Substitutions in a minibinder against a Lightbulbvirus protein

The starting design was a helical minibinder of 79 residues that rested its first helix, the following loop and part of its second helix against the target. That target was a large polyvalent protein-associated domain-containing protein from Lightbulbvirus, or possibly one domain of it. All structures and binding effects here were computed rather than measured, and may be mistaken.

Target sequence: MKYNYMLLGRLQMDLDYYLGFGGRNEKHLFYSSIEEHIRETINLWKLLPVKPEWLRATKLIEYKNKALKN

Starting binder sequence: SIPEYILKLAKQELEALKLLKKNGVEVSDEEIKRAELRYKIIKKYGNKLDKEEAEKIAKGDMRYLEQLYKSLPEKLKSQ

Co-folded model of the target and the binder:
């Protein structure tokens, strides 16, 4: 379980970079596409028995909306 | 205390899943129903559960939670 919290932190860092200095370049993401990366971030979040205070549902919604805008 | 903490977590998870679903995130009805049942069990019986039972509830699937919810009134009466 400790690995899953560390991975979730990595996925969030990748999204922060992608949406910021990373310039929406999918090469910086742990997963191969932004759509896959968002899906896997949410799926991993759902699996955690204690949801982290540093990544709340409202933030996940924000990531989804910002990342998947056309 | 452990019962209060676990109750807080169960409520937060339920509200988070509802919020995600309302905002277009793929959350199944089963996921929400499971979180609702977990919250209901802890709210009603949390002070009467030992640590092992609380851990099983936190990890329990829908079938386990349904069976537990049906059996707890009789189990607690026999104590």
């Amino acid at each position: 379980m400790k690995y899953n919290y560390m991975l979730l932190g990595r996925l969030q860092m990748d999204l922060d970079y992608y949406l910021g200095f990373g310039g929406r370049n999918e090469k910086h993401l742990f997963y191969s596409s932004i759509e896959e990366h968002i899906r896997e971030t949410i799926n991993l979040w759902k699996l955690l028995p204690v949801k982290p205070e540093w990544l709340r549902a409202t933030k996940l919604i924000e990531y989804k909306n910002k990342a998947l805008k056309n | 205390s452990i019962p209060e903490y676990i109750l807080k977590l169960a409520k937060q998870e339920l509200e988070a899943l509802k919020l995600l679903k309302k905002n277009g995130v793929e959350v199944s009805d089963e996921e929400i129903k499971r979180a609702e049942l977990r919250y209901k069990i802890i709210k009603k019986y949390g002070n009467k559960l030992d640590k092992e039972e609380a851990e099983k509830i936190a990890k329990g699937d829908m079938r386990y939670l349904e069976q537990l919810y049906k059996s707890l009134p009789e189990k607690l009466k026999s104590q």

On the binder's first helix, Leu20 nestled among target Trp45, Ala57, Leu60 and Ile61. Around it, binder Ala16 met target Trp45, while binder Leu19 and Asn23 leaned on target Ile61. Earlier in the helix, Leu9 lay against target Val50 and Glu13 formed a salt bridge with target Lys51. In the binder's loop, Val25 touched target Ile42 and Lys64. Target Lys46 was held by a hydrogen bond from the backbone of binder Glu26 and a salt bridge from Glu31 on the second helix. Each variant was made from the best design so far, called the parent.

Predicted affinity after Glu13Arg, Leu17Ile and Leu20Ser was greatly reduced, and no reliable pose emerged. Binder Leu17 had only grazed target Trp45. The likelier causes were a small polar serine in the hydrophobic patch and a positive arginine facing target Lys51.

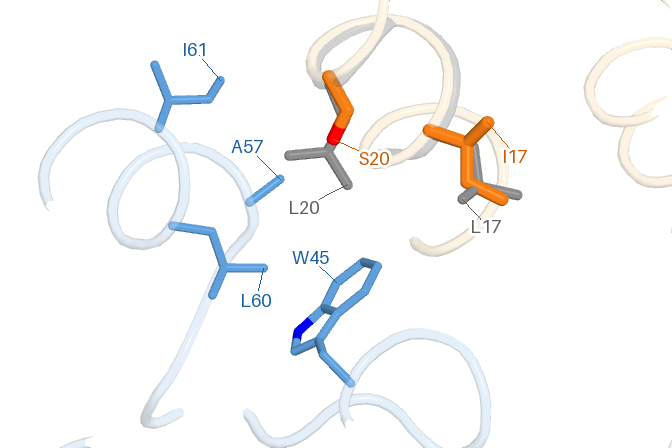
Leu20Ser and Leu17Ile laid onto the parent's pose, with old side chains gray, new ones orange, and target Trp45, Ala57, Leu60 and Ile61 blue. Each close-up shows one of several predicted models, with close polar atoms joined by dashes; some don't hold up in repeat predictions, and the text doesn't count them.

Following Glu13Asp and Val27Leu, the binder was predicted to bind far more weakly and could not be placed with confidence. Aspartate shortened the acid that paired with target Lys51, and leucine enlarged a loop residue that had brushed target Lys46. Neither effect was isolated.

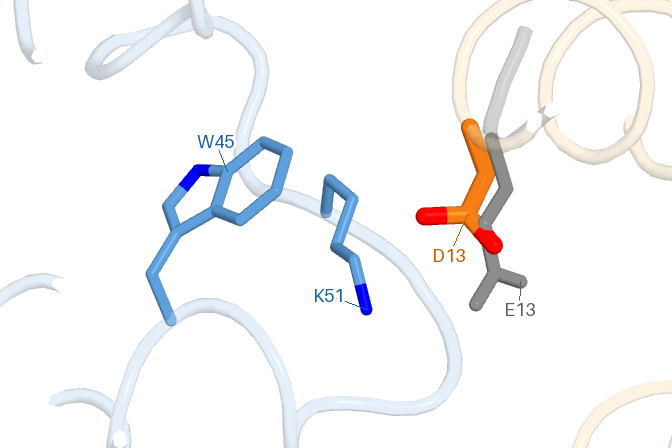
Glu13Asp with target Trp45 and Lys51.

Between the parent and the Leu20Val, Val25Pro variant, the better predicted binder was the parent by far. The variant's position was uncertain. Valine probably reached less deeply toward target Trp45 and Leu60, and proline may have distorted the binder's loop.

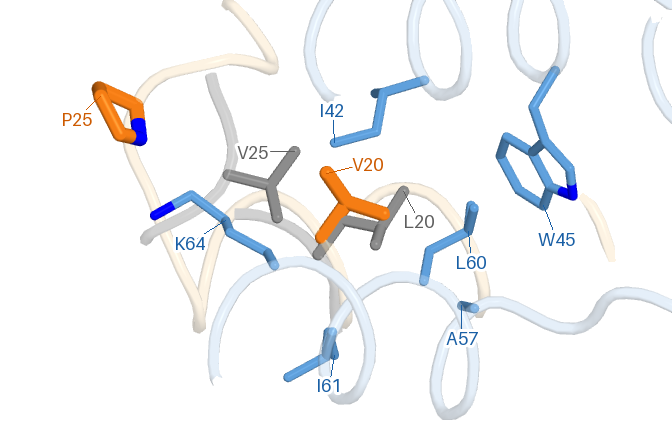
Leu20Val and Val25Pro on the parent's pose, with target Ile42, Trp45, Leu60 and Lys64.

With Asn23Ala and Glu31Asp, the binder was expected to bind much less strongly, and it lacked a dependable pose. Both side chains became shorter, perhaps withdrawing from target Ile61 and stretching the salt bridge to target Lys46, respectively.

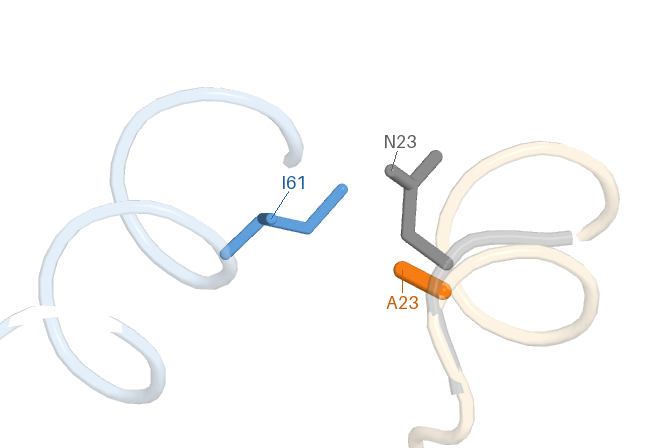
Asn23Ala beside target Ile61.

For the Glu13Ile, Glu26Asp variant, predicted affinity fell. Binder Ile13 merely skimmed target Pro49 and Lys51, whereas binder Asp26 kept the backbone hydrogen bond to target Lys46, which needs no particular side chain. That pointed to the lost salt bridge at position 13 as the cost.

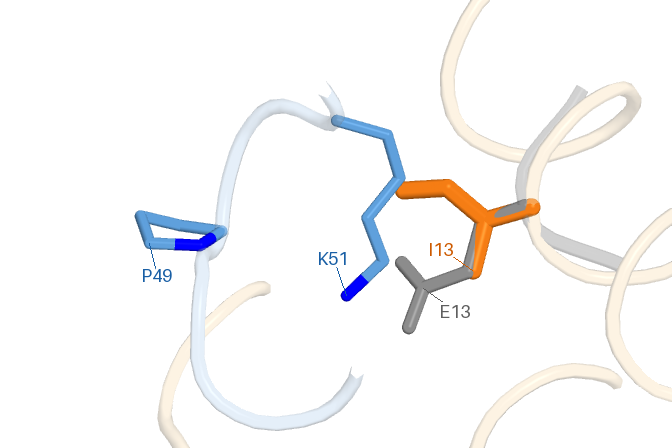
Glu13Ile with target Pro49 and Lys51.

Modelled binding with Gln12Arg and Val27Tyr went down sharply, leaving no trustworthy pose. Binder Gln12 had made no lasting contact and Val27 only a faint one, so the contacts did not explain the loss. The loop may have had little room for tyrosine.

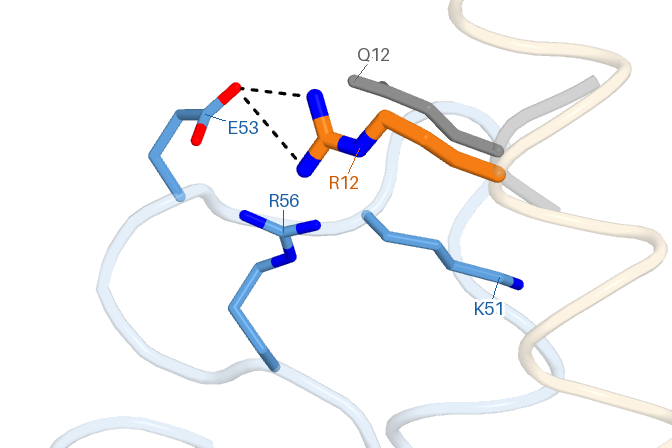
Gln12Arg with target Lys51, Glu53 and Arg56.

Computed affinity after Leu19Ile, Glu55Lys and Lys59Glu was reduced. Binder Ile19 still lay against target Ile61. On the binder's third helix, position 55 remained out of steady contact and Glu59 just brushed target Pro49. These contacts offered no clear cause.

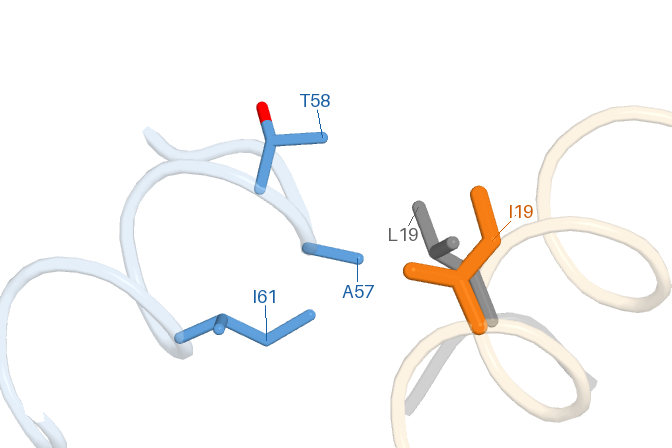
Leu19Ile with target Ala57, Thr58 and Ile61.

Following Leu9Gln, Ala16Leu and Glu31Asn, predicted binding was far weaker, with no settled pose. Glutamine put a polar group by target Val50, leucine may have crowded target Trp45, and neutral asparagine could not form a salt bridge with target Lys46.

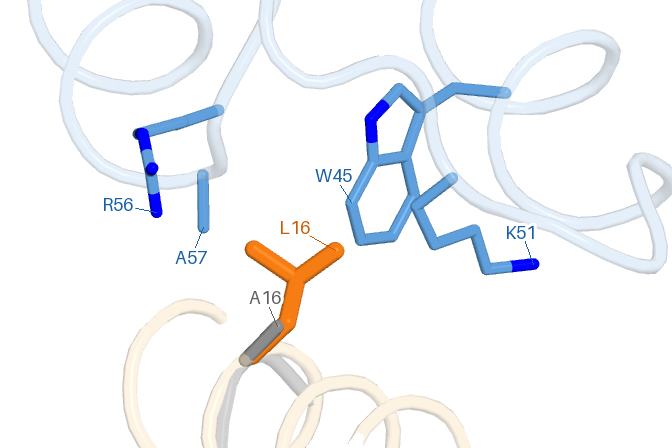
Ala16Leu on the parent's pose, with target Trp45, Lys51, Arg56 and Ala57.

Of the parent and the variant carrying Leu9Ser, Leu20Ala and Glu31Ser, the prediction strongly preferred the parent. The variant could not be reliably positioned. Its smaller side chains presumably gave up packing at target Val50 and Trp45, along with the charge pairing at target Lys46.

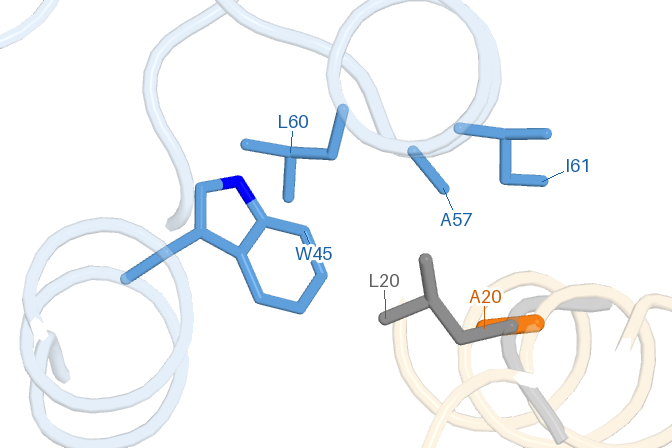
Leu20Ala on the parent's pose, with target Trp45, Ala57, Leu60 and Ile61.

Given Glu13Asp, Leu20Arg and Asn23Ile, the binder was expected to bind much less strongly, and its placement was unresolved. Arginine was the chief suspect, since burying a charge against target Trp45 and Leu60 would be costly, although the other substitutions also altered contacting residues.

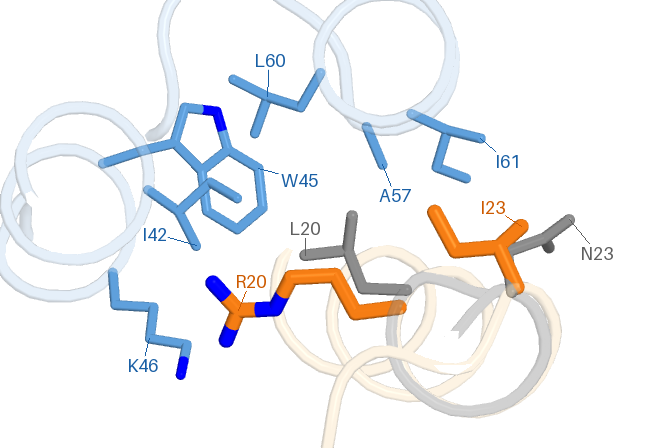
Leu20Arg and Asn23Ile on the parent's pose, with target Trp45, Ala57, Leu60 and Ile61.

For the Leu17Asp, Gly24Trp and Val25Trp variant, predicted affinity fell steeply and no convincing pose remained. Aspartate brought a charge near target Trp45. The tryptophans replaced a flexible glycine and a compact valine, possibly overfilling the space beside target Ile42 and Lys64.

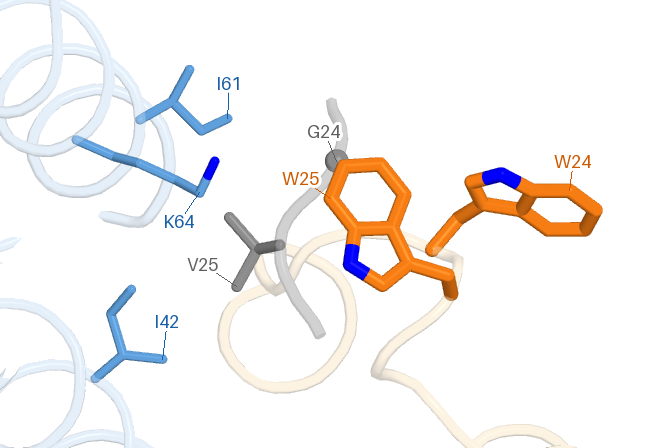
Gly24Trp and Val25Trp on the parent's pose, with target Ile42, Ile61 and Lys64.

With Glu13Val, Asn23Trp and Glu26Asp, modelled binding went far down and the pose became uncertain. Valine could not pair with target Lys51, and tryptophan may have been too bulky beside target Ile61. Binder Asp26 had previously kept its backbone bond, making it a less likely cause.

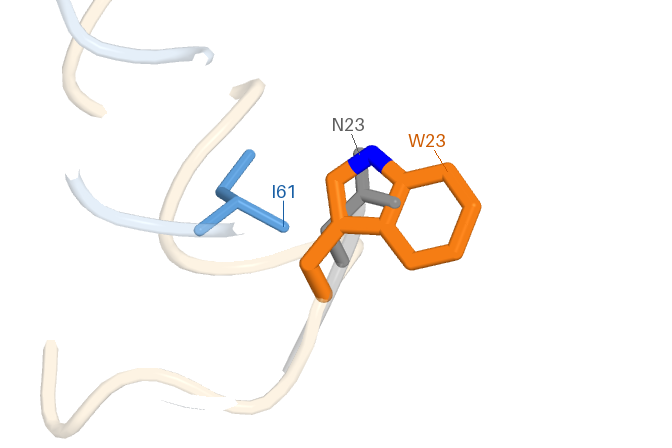
Asn23Trp beside target Ile61.

Predicted affinity after Asn23Val and Leu76Arg was much reduced, with no secure placement. Valine branches close to the backbone and may have suited the helix end near target Ile61 poorly. Binder Leu76, on the fourth helix, had no steady target contact, but replacing it could have disturbed the fold.

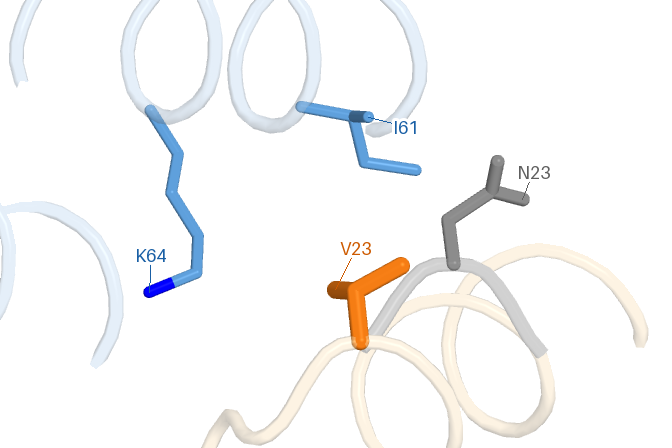
Asn23Val with target Ile61 and Lys64.

Following Ala16Phe and Leu20Met, the binder was predicted to bind far more weakly and found no clear pose. Both positions had faced target Trp45 and both stayed hydrophobic, which suggested that this patch selected for size and shape as well.

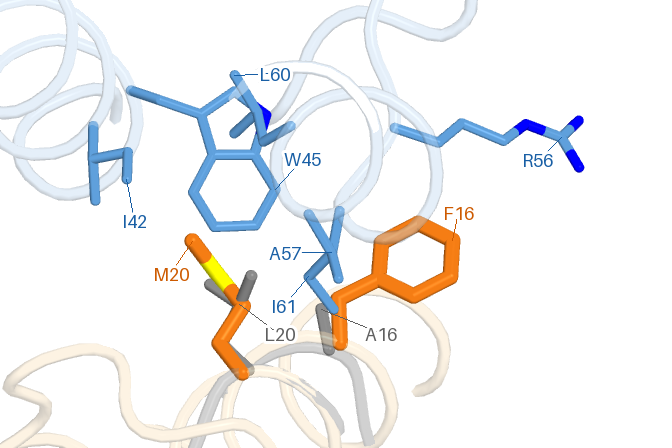
Leu20Met and Ala16Phe with target Trp45, Ala57, Leu60 and Ile61.

Between the parent and the Leu19Tyr, Glu31Asp variant, the parent was much the better predicted binder. No reliable complex emerged. Tyrosine added bulk beside target Ile61, and this second loss with binder Asp31 hinted that reaching target Lys46 required glutamate's length.

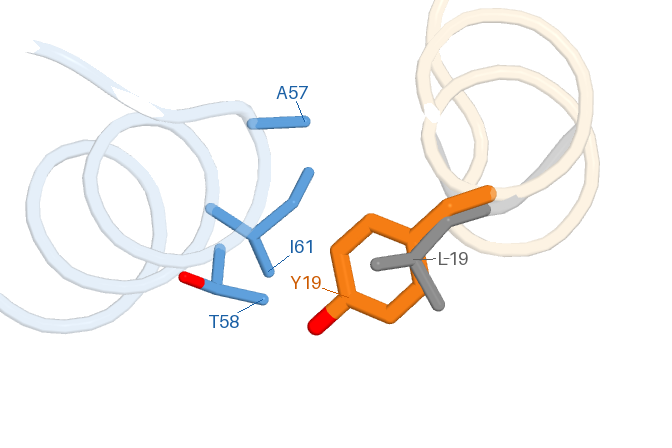
Leu19Tyr with target Ala57, Thr58 and Ile61.

With Tyr5Met, Leu19Tyr and Asn23Thr, the binder was expected to bind far less strongly, again without a firm pose. Binder Tyr5 had scarcely reached target Val50, so disturbed packing around target Ile61 seemed the likelier explanation. The starting design remained the parent.

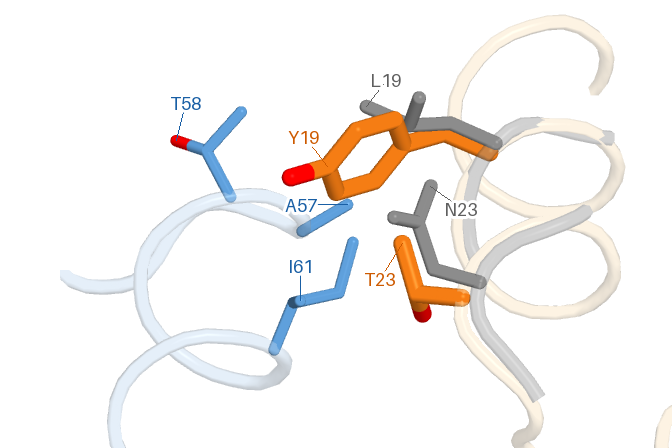
Leu19Tyr and Asn23Thr on the parent's pose, with target Ala57, Thr58 and Ile61.

For the Leu9Lys, Glu13Asp and Ala58Met variant, predicted affinity rose greatly. Binder Lys9 kept leucine's contact with target Val50 and added packing and a salt bridge with target Glu53, plus a hydrogen bond to the backbone of target Lys51. Lysine appeared well suited here, with a hydrocarbon stem for packing and a charged tip for polar partners. Binder Asp13 stayed against target Lys51 but exchanged the salt bridge for a hydrogen bond to its backbone.

Binder Met58 lightly touched target Pro49 and Val50, where alanine had made no steady contact. Elsewhere, binder Arg34 settled against target Pro49, and binder Arg38 hydrogen-bonded to that proline's backbone. No substitution could be credited alone, and Glu13Asp had appeared in two poor variants, so its value may have depended on its partners. All three were carried into the new parent.

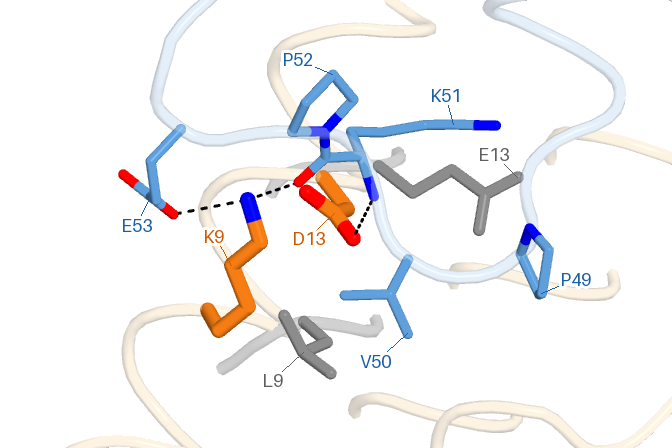
Leu9Lys and Glu13Asp with target Pro49, Val50, Lys51, Pro52 and Glu53.

Modelled binding with Arg38Met and Lys59Glu went up. On the binder's second helix, Met38 traded arginine's hydrogen bond for packing against target Pro49, a plausible match between a flexible nonpolar chain and a proline ring. Binder Glu59 only grazed that proline, on which lysine had rested. Binder Leu17 now lay against target Trp45 and Lys51, and binder Arg34 gained a hydrogen bond to the backbone of target Lys46. The benefit may therefore have come partly from a resettling of the interface. Lys59Glu had also occurred in a poorer variant, and its own contribution stayed unclear. Both substitutions were kept.

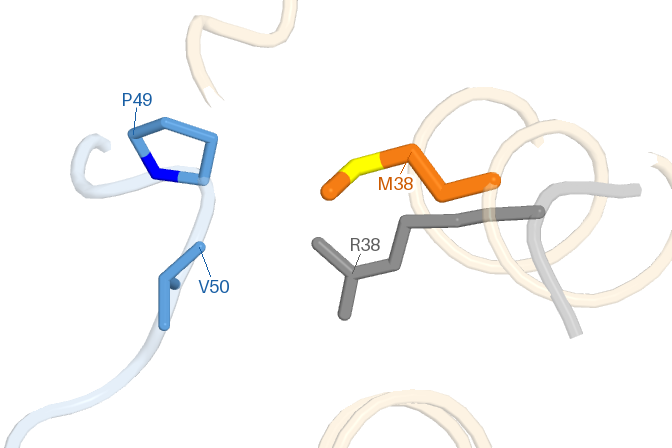
Arg38Met with target Pro49 and Val50.

Predicted affinity after Val25Ile and Gly60Leu was greatly reduced. Binder Ile25 reached target Ile61 and Lys64 as well as Ile42, and binder Glu59 closed onto target Pro49, while binder Leu60 lost glycine's faint contact with that proline. Meanwhile, binder Lys9 lost its packing against target Glu53, as did binder Leu17 against target Trp45 and Lys51. Extra bulk in either loop may have shifted the binder at the expense of its first helix. Neither substitution was kept.

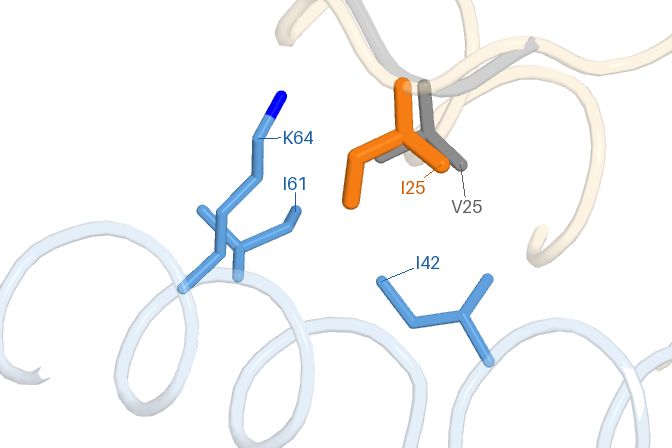
Val25Ile with target Ile42, Ile61 and Lys64.

The best design thus carried Leu9Lys, Glu13Asp, Arg38Met, Ala58Met and Lys59Glu. It was predicted to bind far better than the start, with a confidently modelled interface.

Final binder sequence: SIPEYILKKAKQDLEALKLLKKNGVEVSDEEIKRAELMYKIIKKYGNKLDKEEAEKIMEGDMRYLEQLYKSLPEKLKSQ

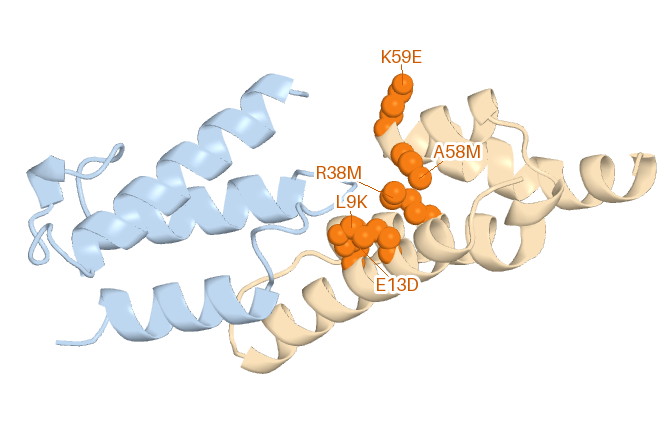
The final complex, with the target pale blue, the binder pale orange and the substituted side chains as orange spheres.

On the target's helical patch of Trp45, Ala57, Leu60 and Ile61, the predictions favored a close fit: binder Leu20 at the center, a small Ala16, leucines at 17 and 19, and Asn23 at the rim. Beside it they favored a compact binder Val25 on target Ile42, with binder Glu31 and the backbone of Glu26 holding target Lys46. Along the target's loop from Leu48 to Glu53, they favored a long, positive binder Lys9 and a short, acidic Asp13, both bonding to target backbone, and nonpolar binder Met38 and Met58 against target Pro49 and Val50, respectively. Binder Arg34 supplied hydrogen bonds to the backbone of target Lys46, Leu47 and Leu48.

The predictions disfavored variants that replaced binder Leu20 or Asn23, enlarged Ala16, shortened or neutralized Glu31, made position 13 hydrophobic or positive, or added bulk to the binder's loops. Because every variant combined substitutions, each of these preferences remained an inference.